The target is a beta-lactamase from Bacillota bacteria. The site is a mostly helical surface where leucines, a valine and a tryptophan lie among polar and charged side chains.

Target sequence: MALELKKIAEHTYMIAGAVNIGVLINGDNCLLIDTGLDRQAGKQILTCLNHDGLTPKAIINTHSHADHFGGNAIIRQETGAKVYASPLEKAIIENPYLEPFYLFSAAPVKALKTRFLMAPASPVDGVLEPGTSTVAGFDVEIISLPGHSPGQIGVVTQDNICFTADAYFGESIIEKYGMPYTADVSAALSTLQALWQSDYAKYIPSHGDPAGKPTETILQNVSAIEKTLEQILKILDAGAQTREEILSAVITASDRKLDPVQYVLNHGAITACLSHLHKINKVEYVFNGGKMLWKTLSRQQACAPGG

Starting minibinder: MTAEEYRNLTVEEIREKVAERAKKRGLKAWYGFLDDEELLEKIKSRLREDVDTDDPQTLLFYLDVYARRAAEEYKAR

Computed backbone of the complex, before any changes:
Amino acid sequence: MALELKKIAEHTYMIAGAVNIGVLINGDNCLLIDTGLDRQAGKQILTCLNHDGLTPKAIINTHSHADHFGGNAIIRQETGAKVYASPLEKAIIENPYLEPFYLFSAAPVKALKTRFLMAPASPVDGVLEPGTSTVAGFDVEIISLPGHSPGQIGVVTQDNICFTADAYFGESIIEKYGMPYTADVSAALSTLQALWQSDYAKYIPSHGDPAGKPTETILQNVSAIEKTLEQILKILDAGAQTREEILSAVITASDRKLDPVQYVLNHGAITACLSHLHKINKVEYVFNGGKMLWKTLSRQQACAPGG
Amino acid sequence: MTAEEYRNLTVEEIREKVAERAKKRGLKAWYGFLDDEELLEKIKSRLREDVDTDDPQTLLFYLDVYARRAAEEYKAR
């Protein structure tokens, strides 16, 4: 199926797909925001751009999940486009093995070395920090959207269009799958509030439809996180439990089939939930019998700082 | 409105504030639960007990979150 370039505003376009790709245009030159899952996605993007007479000069990657930078290498090879990312995300874009490594917390088993976790490695030619920037002649504002990944950024175009990456997912996705993978729940909630407070002309998530003001979608994403946090607290009403026991209860309640990838993603997301609940004084951990046990705090116990 | 004032909203004040916000944003799904005292009491309880912040904008944000959850619960009945 041929990809199509869709106009969003005077200088801001997108290529819709499983991952929405931003395309900023100035004359015959363009800047890409993310590049899809793999080499084939990169080739399809190039075919689309060539049809419209566009030459990519730069790529901004919003974060280092494989479905966002997978086309970098082939696009860079064919066009010379320069790659830009935030400091933390650069490390994984250049070293994709680090993704399954950190999800597994060790050298990953063979089943975790898949294209869904490891895109082709890509050099990152420049580092982006939050604030106003000119990237290959394109004026943008880089905004910090941490949570889904620790260094995730968004891009605000000169047309005041905000590419929000995976800060929130479209409503149908949340309805079907619930809480998406989230590396830092506290940061993700703060990011969602910041977007809720923002006033851009249009918002383009990497997964889902563009919207003028995605208030309901943002609230739905928060609700999915909150429901998972409440589920964990309810599980802990039965008593102090290990992270593995909590994870087992969450997975069993969903009647979901597992594979190694889904397991480590769920393990990471539940761990991020526990970290958040600890930070907001809803849970604590104790050590007993060689186990790290999580337990609920009463509201009286929750008044003091510390672990 | 201060964070403390948000935590001390009565059920009637929550109804009024949620209704105002639903009207401003065209959220027809929220109108149904405005007569459900149990759901409004849940919003009140959550704001008072589950949002530990001095930032009134964070409390307003969570008012919207809890109102949306009330609308979902009302629809499921």
């Amino acid at each position: 199926m041929a990809l199509e370039l869709k106009k969003i505003a005077e200088h801001t376009y997108m290529i819709a797909g499983a991952v929405n790709i931003g395309v900023l245009i100035n004359g015959d030159n363009c800047l890409l925001i993310d590049t899809g899952l793999d080499r084939q996605a990169g080739k399809q993007i190039l075919t689309c751009l060539n049809h419209d007479g566009l030459t990519p000069k730069a790529i901004i990657n919003t974060h280092s999940h494989a479905d966002h930078f997978g086309g970098n290498a082939i696009i860079r090879q064919e066009t010379g486009a320069k790659v830009y990312a935030s400091p933390l995300e650069k490390a994984i874009i250049e070293n994709p093995y680090l993704e399954p490594f950190y999800l597994f917390s060790a050298a990953p088993v063979k089943a975790l070395k898949t294209r869904f976790l490891m895109a082709p490695a890509s050099p990152v030619d420049g580092v982006l920090e939050p604030g106003t920037s000119t990237v290959a002649g394109f004026d943008v504002e880089i905004i910090s959207l941490p949570g889904h990944s620790p260094g995730q950024i968004g891009v605000v175009t000169q047309d005041n269009i905000c590419f929000t990456a995976d800060a929130y997912f479209g409503e149908s996705i949340i309805e079907k799958y619930g809480m998406p993978y989230t590396a830092d729940v506290s940061a993700a909630l703060s990011t969602l509030q910041a977007l809720w407070q923002s006033d851009y002309a249009k918002y383009i998530p990497s997964h889902g439809d563009p919207a003028g003001k995605p208030t309901e979608t943002i609230l739905q994403n928060v609700s999915a996180i909150e429901k998972t946090l409440e589920q964990i607290l309810k599980i802990l009403d039965a008593g102090a439990q290990t992270r593995e026991e909590i994870l087992s209860a969450v997975i069993t309640a969903s009647d979901r089939k597992l594979d190694p990838v889904q397991y480590v993603l769920n393990h990471g997301a539940i761990t991020a939930c526990l970290s958040h609940l600890h930070k907001i004084n809803k849970v604590e951990y104790v050590f007993n019998g060689g186990k790290m046990l999580w337990k609920t705090l009463s509201r009286q116990q929750a008044c003091a700082p510390g672990g | 409105m201060t964070a403390e004032e948000y935590r001390n909203l009565t059920v009637e004040e929550i109804r009024e504030k949620v209704a105002e916000r639903a009207k401003k944003r065209g959220l027809k799904a929220w109108y149904g639960f405005l007569d459900d005292e149990e759901l409004l009491e849940k919003i009140k309880s959550r704001l008072r007990e589950d949002v530990d912040t001095d930032d009134p904008q964070t409390l307003l944000f969570y008012l919207d979150v809890y109102a949306r959850r009330a609308a979902e619960e009302y629809k499921a009945r």

Every structure and binding change here is a computed prediction, not a measurement. The binder has 77 residues, and all target residues mentioned are numbered 189 or higher. At the start, binder helix 5 lies across the target's W196, L219 and V222, with salt bridges around the edges.

Q: In helix 5, Y62 grazes L189, V222 and E226, while D64 hydrogen-bonds to W196 and touches L219. Is Y62W/D64N predicted to bind tighter, looser or the same?

A: Tighter, making it the best design so far. W62 settles against all three neighbours, and N64 touches W196 and L219 without the hydrogen bond. The larger ring may fill space better, though neither mutation is tested alone.

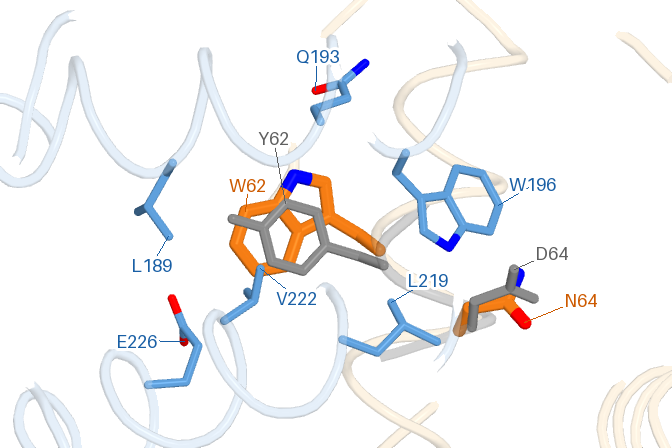
Y62W/D64N, with old side chains in gray, new ones in orange and target residues, including L189, W196 and V222, in blue. Each close-up shows one of several predicted models, with close polar atoms joined by dashes; the text follows the consensus of the predictions, so the two can differ.

Q: R46 in helix 4 forms salt bridges with E226 and E230, and loop residue D50 with K282. K28 (helix 3) and D52 (loop) make no lasting contact. Does K28R/R46E/D50I/D52E sacrifice predicted binding strength?

A: Yes, a great deal, and no reliable bound arrangement emerges. Likely causes are placing an acid beside two target glutamates and removing K282's partner.

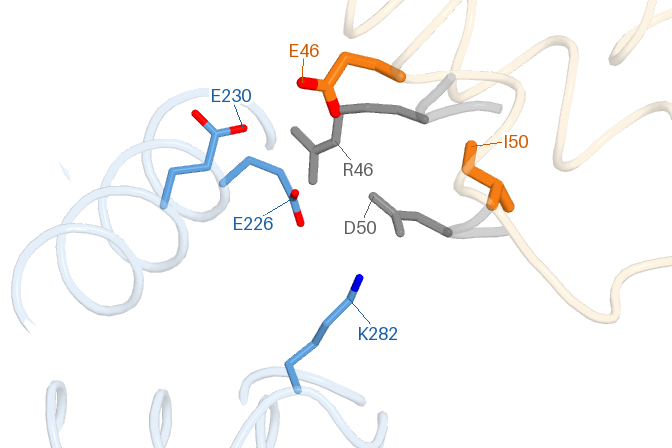
R46E and D50I beside target E226, E230 and K282.

Q: Loop residue L27 touches E216. R69 in helix 5 lies along S223, E226 and K227 and pairs with E230. What's the verdict on L27N/R69Y?

A: Unfavourable, with much weaker predicted binding. N27 disengages, while Y69 touches K227 and hydrogen-bonds to E230. That bond probably cannot make up for both the salt bridge and the loop contact.

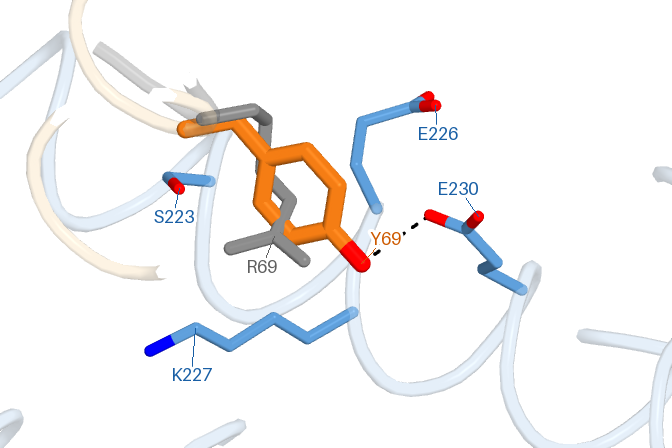
R69Y beside target S223, E226, K227 and E230.

Q: R25 (helix 2) and R68 (helix 5) both form salt bridges with E216, and R68 also touches L219, Q220 and S223. Does R25K/R68Y hurt or help?

A: It helps predicted binding, and both mutations are kept. The two bridges go, but Y68 retains the other three contacts, binder R21 reaches W196, and E72 pairs with K227. This stretch seems to welcome a flat ring without needing a charged partner for E216.

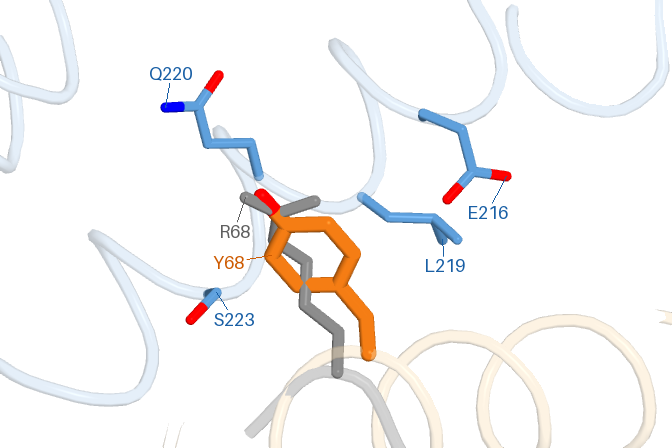
R68Y beside target E216, L219, Q220 and S223.

Q: In helix 3, A29 and G32 have no steady contacts, and W30 skims E216 and L219. N64 rests on W196 and L219. Is A29I/W30F/G32N/N64D tighter, looser or the same?

A: Tighter in the model, so all four carry forward. The restored D64 hydrogen-bonds to W196 again, L27 spreads onto T215 and L219, and Y68 reaches E216. The mutated helix 3 residues hardly meet the target, so any contribution from them is probably indirect.

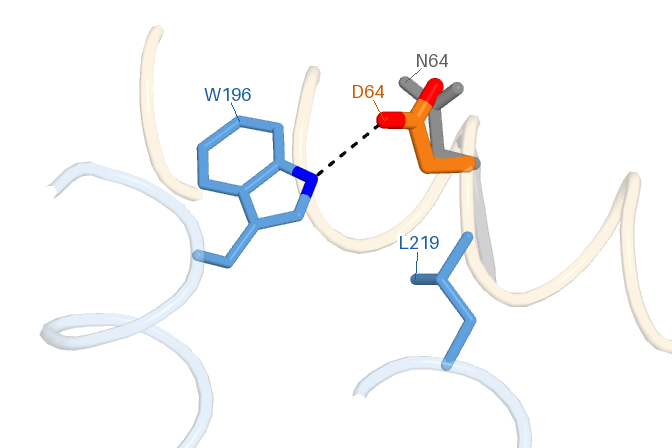
N64D beside target W196 and L219.

Q: L27 now covers T215, E216 and L219, and Y68 spans E216, L219, Q220 and S223. Does L27S/Y68I sacrifice strength?

A: Yes, predicted strength falls sharply. S27 hydrogen-bonds to E216, I68 keeps only L219, and D64 lets go of W196. The smaller side chains apparently cover too little of this surface.

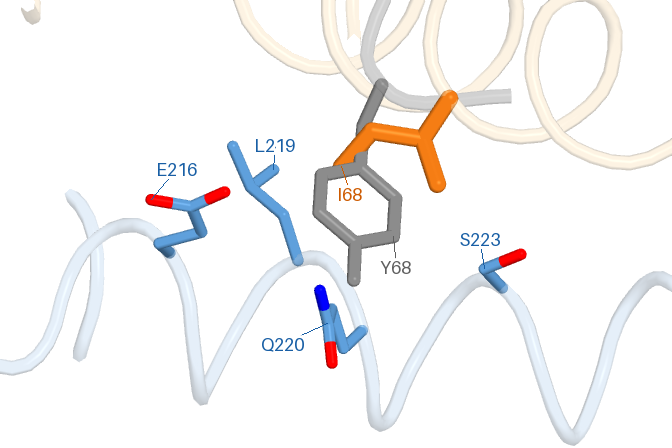
Y68I beside target E216, L219, Q220 and S223.

Q: F61 in helix 5 nestles among L192, Q193, W196 and V222, while R69 bonds to S223 and E230. What's the verdict on F61Y/R69K?

A: Unfavourable, with weaker modelled binding. Y61 keeps those neighbours and adds hydrogen bonds to the backbone of L189 and Q193. K69 holds the E230 salt bridge but loses the S223 hydrogen bond. That loss, or the cost of burying a hydroxyl, may outweigh the new bonds.

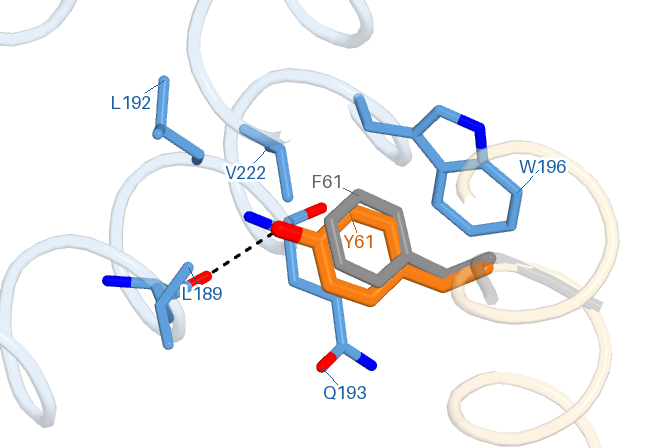
F61Y among target L189, L192, Q193, W196 and V222.

Q: R21 (helix 2) brushes W196, and D50 pairs with K282. In helix 5, Q57 skims Q193, W196 and Q197, and V65 sits on V222. Does R21A/D50G/Q57H/V65W hurt or help?

A: It hurts predicted binding badly. A21 and G50 make no lasting contact, and H57 very little. W65 adds S223 and E226, but R46 loses both salt bridges, suggesting that the bulky ring displaces its neighbours.

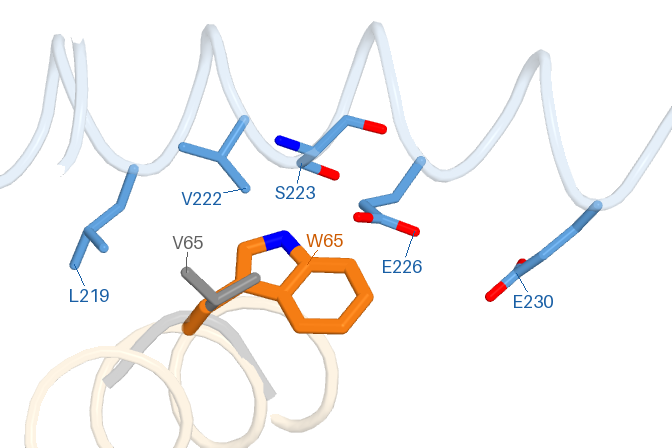
V65W beside target V222, S223, E226 and E230.

Q: Q57 meets the target only lightly, whereas W62 lies against L189, V222 and E226. Is Q57A/W62R tighter, looser or the same?

A: Looser, by prediction. A57 touches Q197, but R62 finds no steady partner, and the R46–E226 and D50–K282 bridges disappear. Despite the nearby glutamate, this partly hydrophobic patch seems to prefer a ring to a charge.

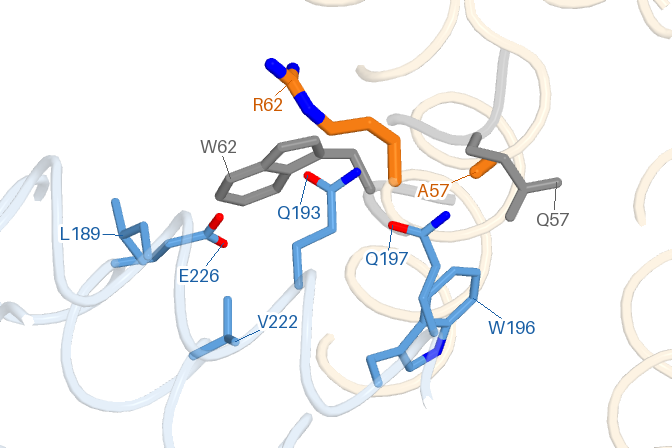
Q57A/W62R near target L189, Q197, V222 and E226.

Q: D64 hydrogen-bonds to W196 and touches L219, while R69 links S223 and E230. Does D64Q/R69S sacrifice strength?

A: Yes, computed strength drops. Q64 keeps only L219, and S69 only S223. Serine is too short and lacks the charge to bridge to E230, and losing the W196 bond may add to the cost.

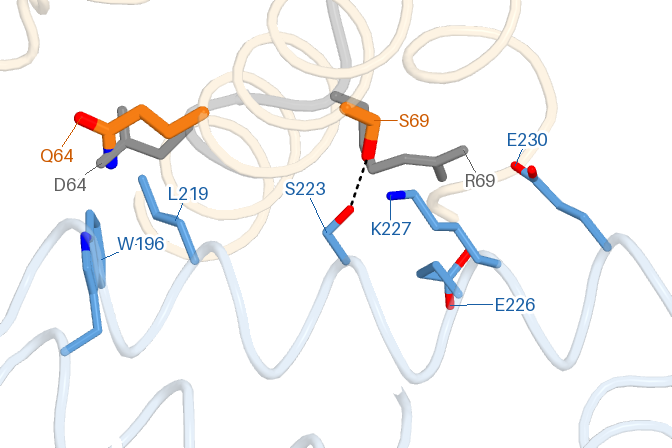
D64Q/R69S near target W196, L219, S223 and E230.

Q: Loop residue D55 grazes Q193, and T58 in helix 5 hydrogen-bonds to it. V65 touches V222, and Y68 covers E216, L219, Q220 and S223. What's the verdict on D55L/T58Q/V65Y/Y68S?

A: Strongly unfavourable for predicted binding. L55 is disengaged, Q58 loses the hydrogen bond, and S68 retains only L219. Y65 adds S223 and E226 while R46 parts from E226. Crowding at 65 and lost coverage at 68 are both plausible causes.

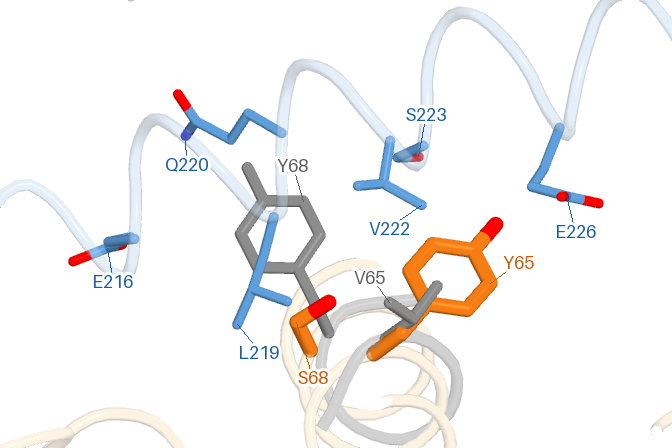
V65Y and Y68S near target E216, L219, V222 and E226.

Q: L27 covers T215, E216 and L219, and R46 pairs with E226 and E230. F61 and W62 cover the patch around L189, L192, W196 and V222. Does L27T/R46N/F61I/W62N hurt or help?

A: It hurts modelled binding severely. N46 and N62 lose their contacts, T27 misses L219, and I61 reaches only Q193 and W196. Hydrophobic packing and charge pairing probably suffer together.

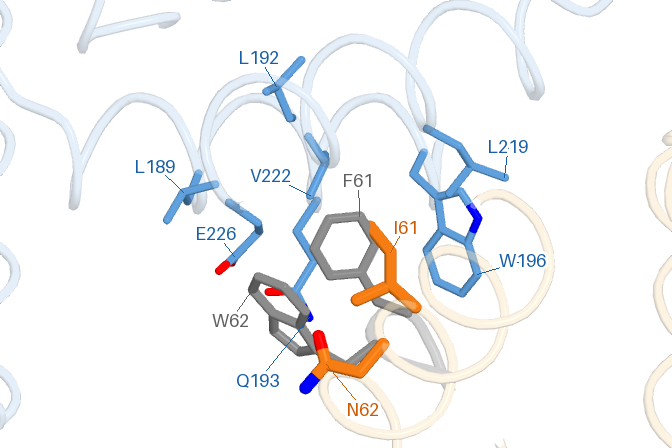
F61I and W62N near target L189, L192, W196 and V222.

Q: R21 brushes W196, D50 pairs with K282, F61 sits among L192, Q193, W196 and V222, and R69 holds S223 and E230. Is R21Y/D50S/F61A/R69N tighter, looser or the same?

A: Far looser in the prediction, with no trustworthy placement of the binder. Alanine likely leaves a hollow where the ring was, and two charged partners vanish with it.

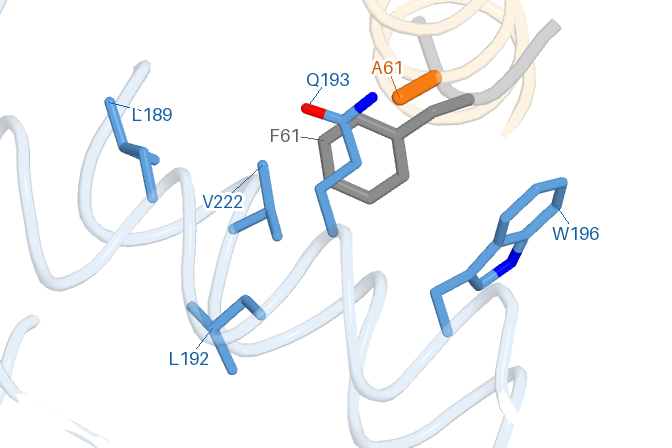
F61A among target L192, Q193, W196 and V222.

Q: Along helix 5, F61 and V65 share V222, while R69 and E72 hydrogen-bond to S223 and pair with E230 and K227, respectively. Does F61M/V65S/R69F/E72N sacrifice strength?

A: Yes, the expected loss is large, and the complex is too uncertain to read contacts from. Altering the hydrophobic centre while removing two charges may leave little to position the helix.

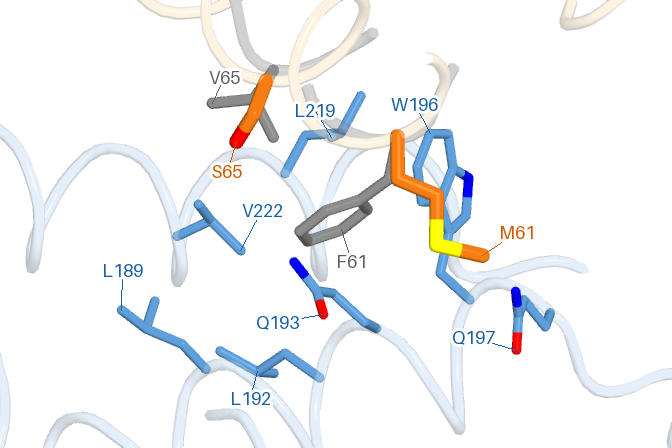
F61M and V65S near target L192, W196, L219 and V222.

Q: L27 lies over T215, E216 and L219, and F30 just reaches L219. What's the verdict on L27D/F30Y?

A: Unfavourable, with weaker predicted binding. Neither new residue holds a contact. Aspartate is probably a poor neighbour for both acidic E216 and hydrophobic L219.

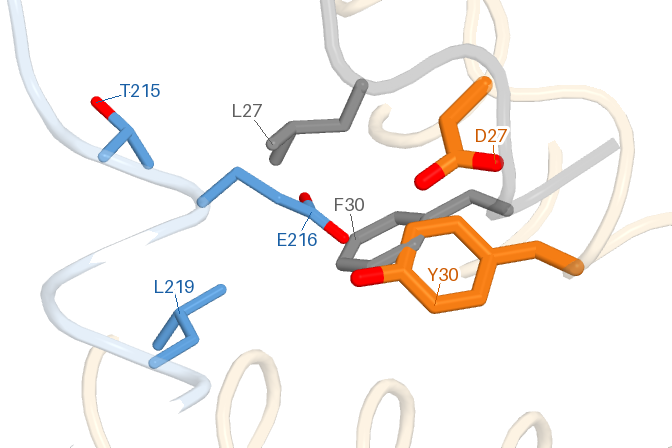
L27D/F30Y beside target T215, E216 and L219.

Q: D64 bonds to W196 and touches L219, and R69 engages S223 and E230. Does D64M/R69S hurt or help?

A: It hurts predicted binding greatly. M64 touches W196 and L219 without a hydrogen bond, S69 keeps only S223, and L27 slips off L219. D64Q/R69S has the same serine and loses less, so methionine appears the poorer fit at 64, perhaps because it intrudes on L27.

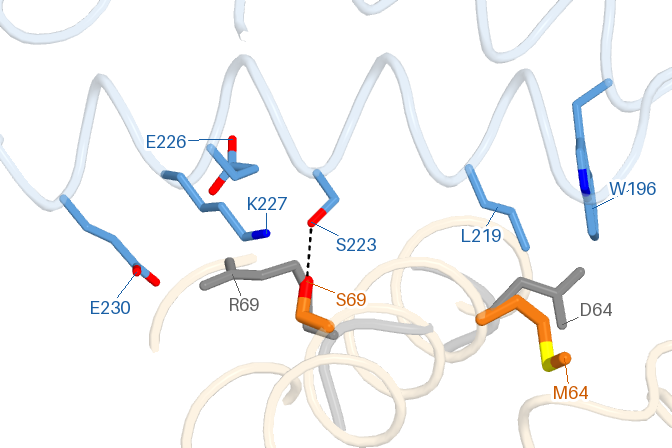
D64M/R69S near target W196, L219, S223 and E230.

The best design overall carries R25K/A29I/W30F/G32N/Y62W/R68Y, with position 64 back to its original aspartate. It is predicted to bind far better than the start, through a confidently modelled interface.

Final sequence: MTAEEYRNLTVEEIREKVAERAKKKGLKIFYNFLDDEELLEKIKSRLREDVDTDDPQTLLFWLDVYAYRAAEEYKAR

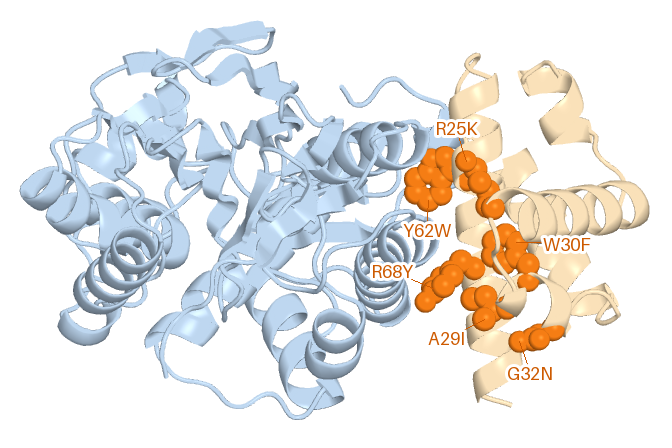
The final complex, with the target in pale blue, the binder in pale orange and side chains that differ from the start as orange spheres.

For this target, the predictions favour a helix carrying three aromatic rings: F61 against L192 and W196, W62 against L189 and V222, and Y68 along L219 and Q220. Between them, they favour a compact V65 and an aspartate at 64 that accepts a hydrogen bond from W196, with hydrophobic L27 reaching L219 from a loop. Around the edge, the preferred design matches charges, pairing R46 with E226 and E230, R69 with E230, D50 with K282, and E72 with K227.

Because the mutations come in groups, these single-position preferences are inferences. The mutants with weaker predicted binding suggest avoiding the loss of any of the three rings, bulk at 65, polar residues at 27, long neutral side chains at 64, and the removal or reversal of charge at 46, 50 and 69.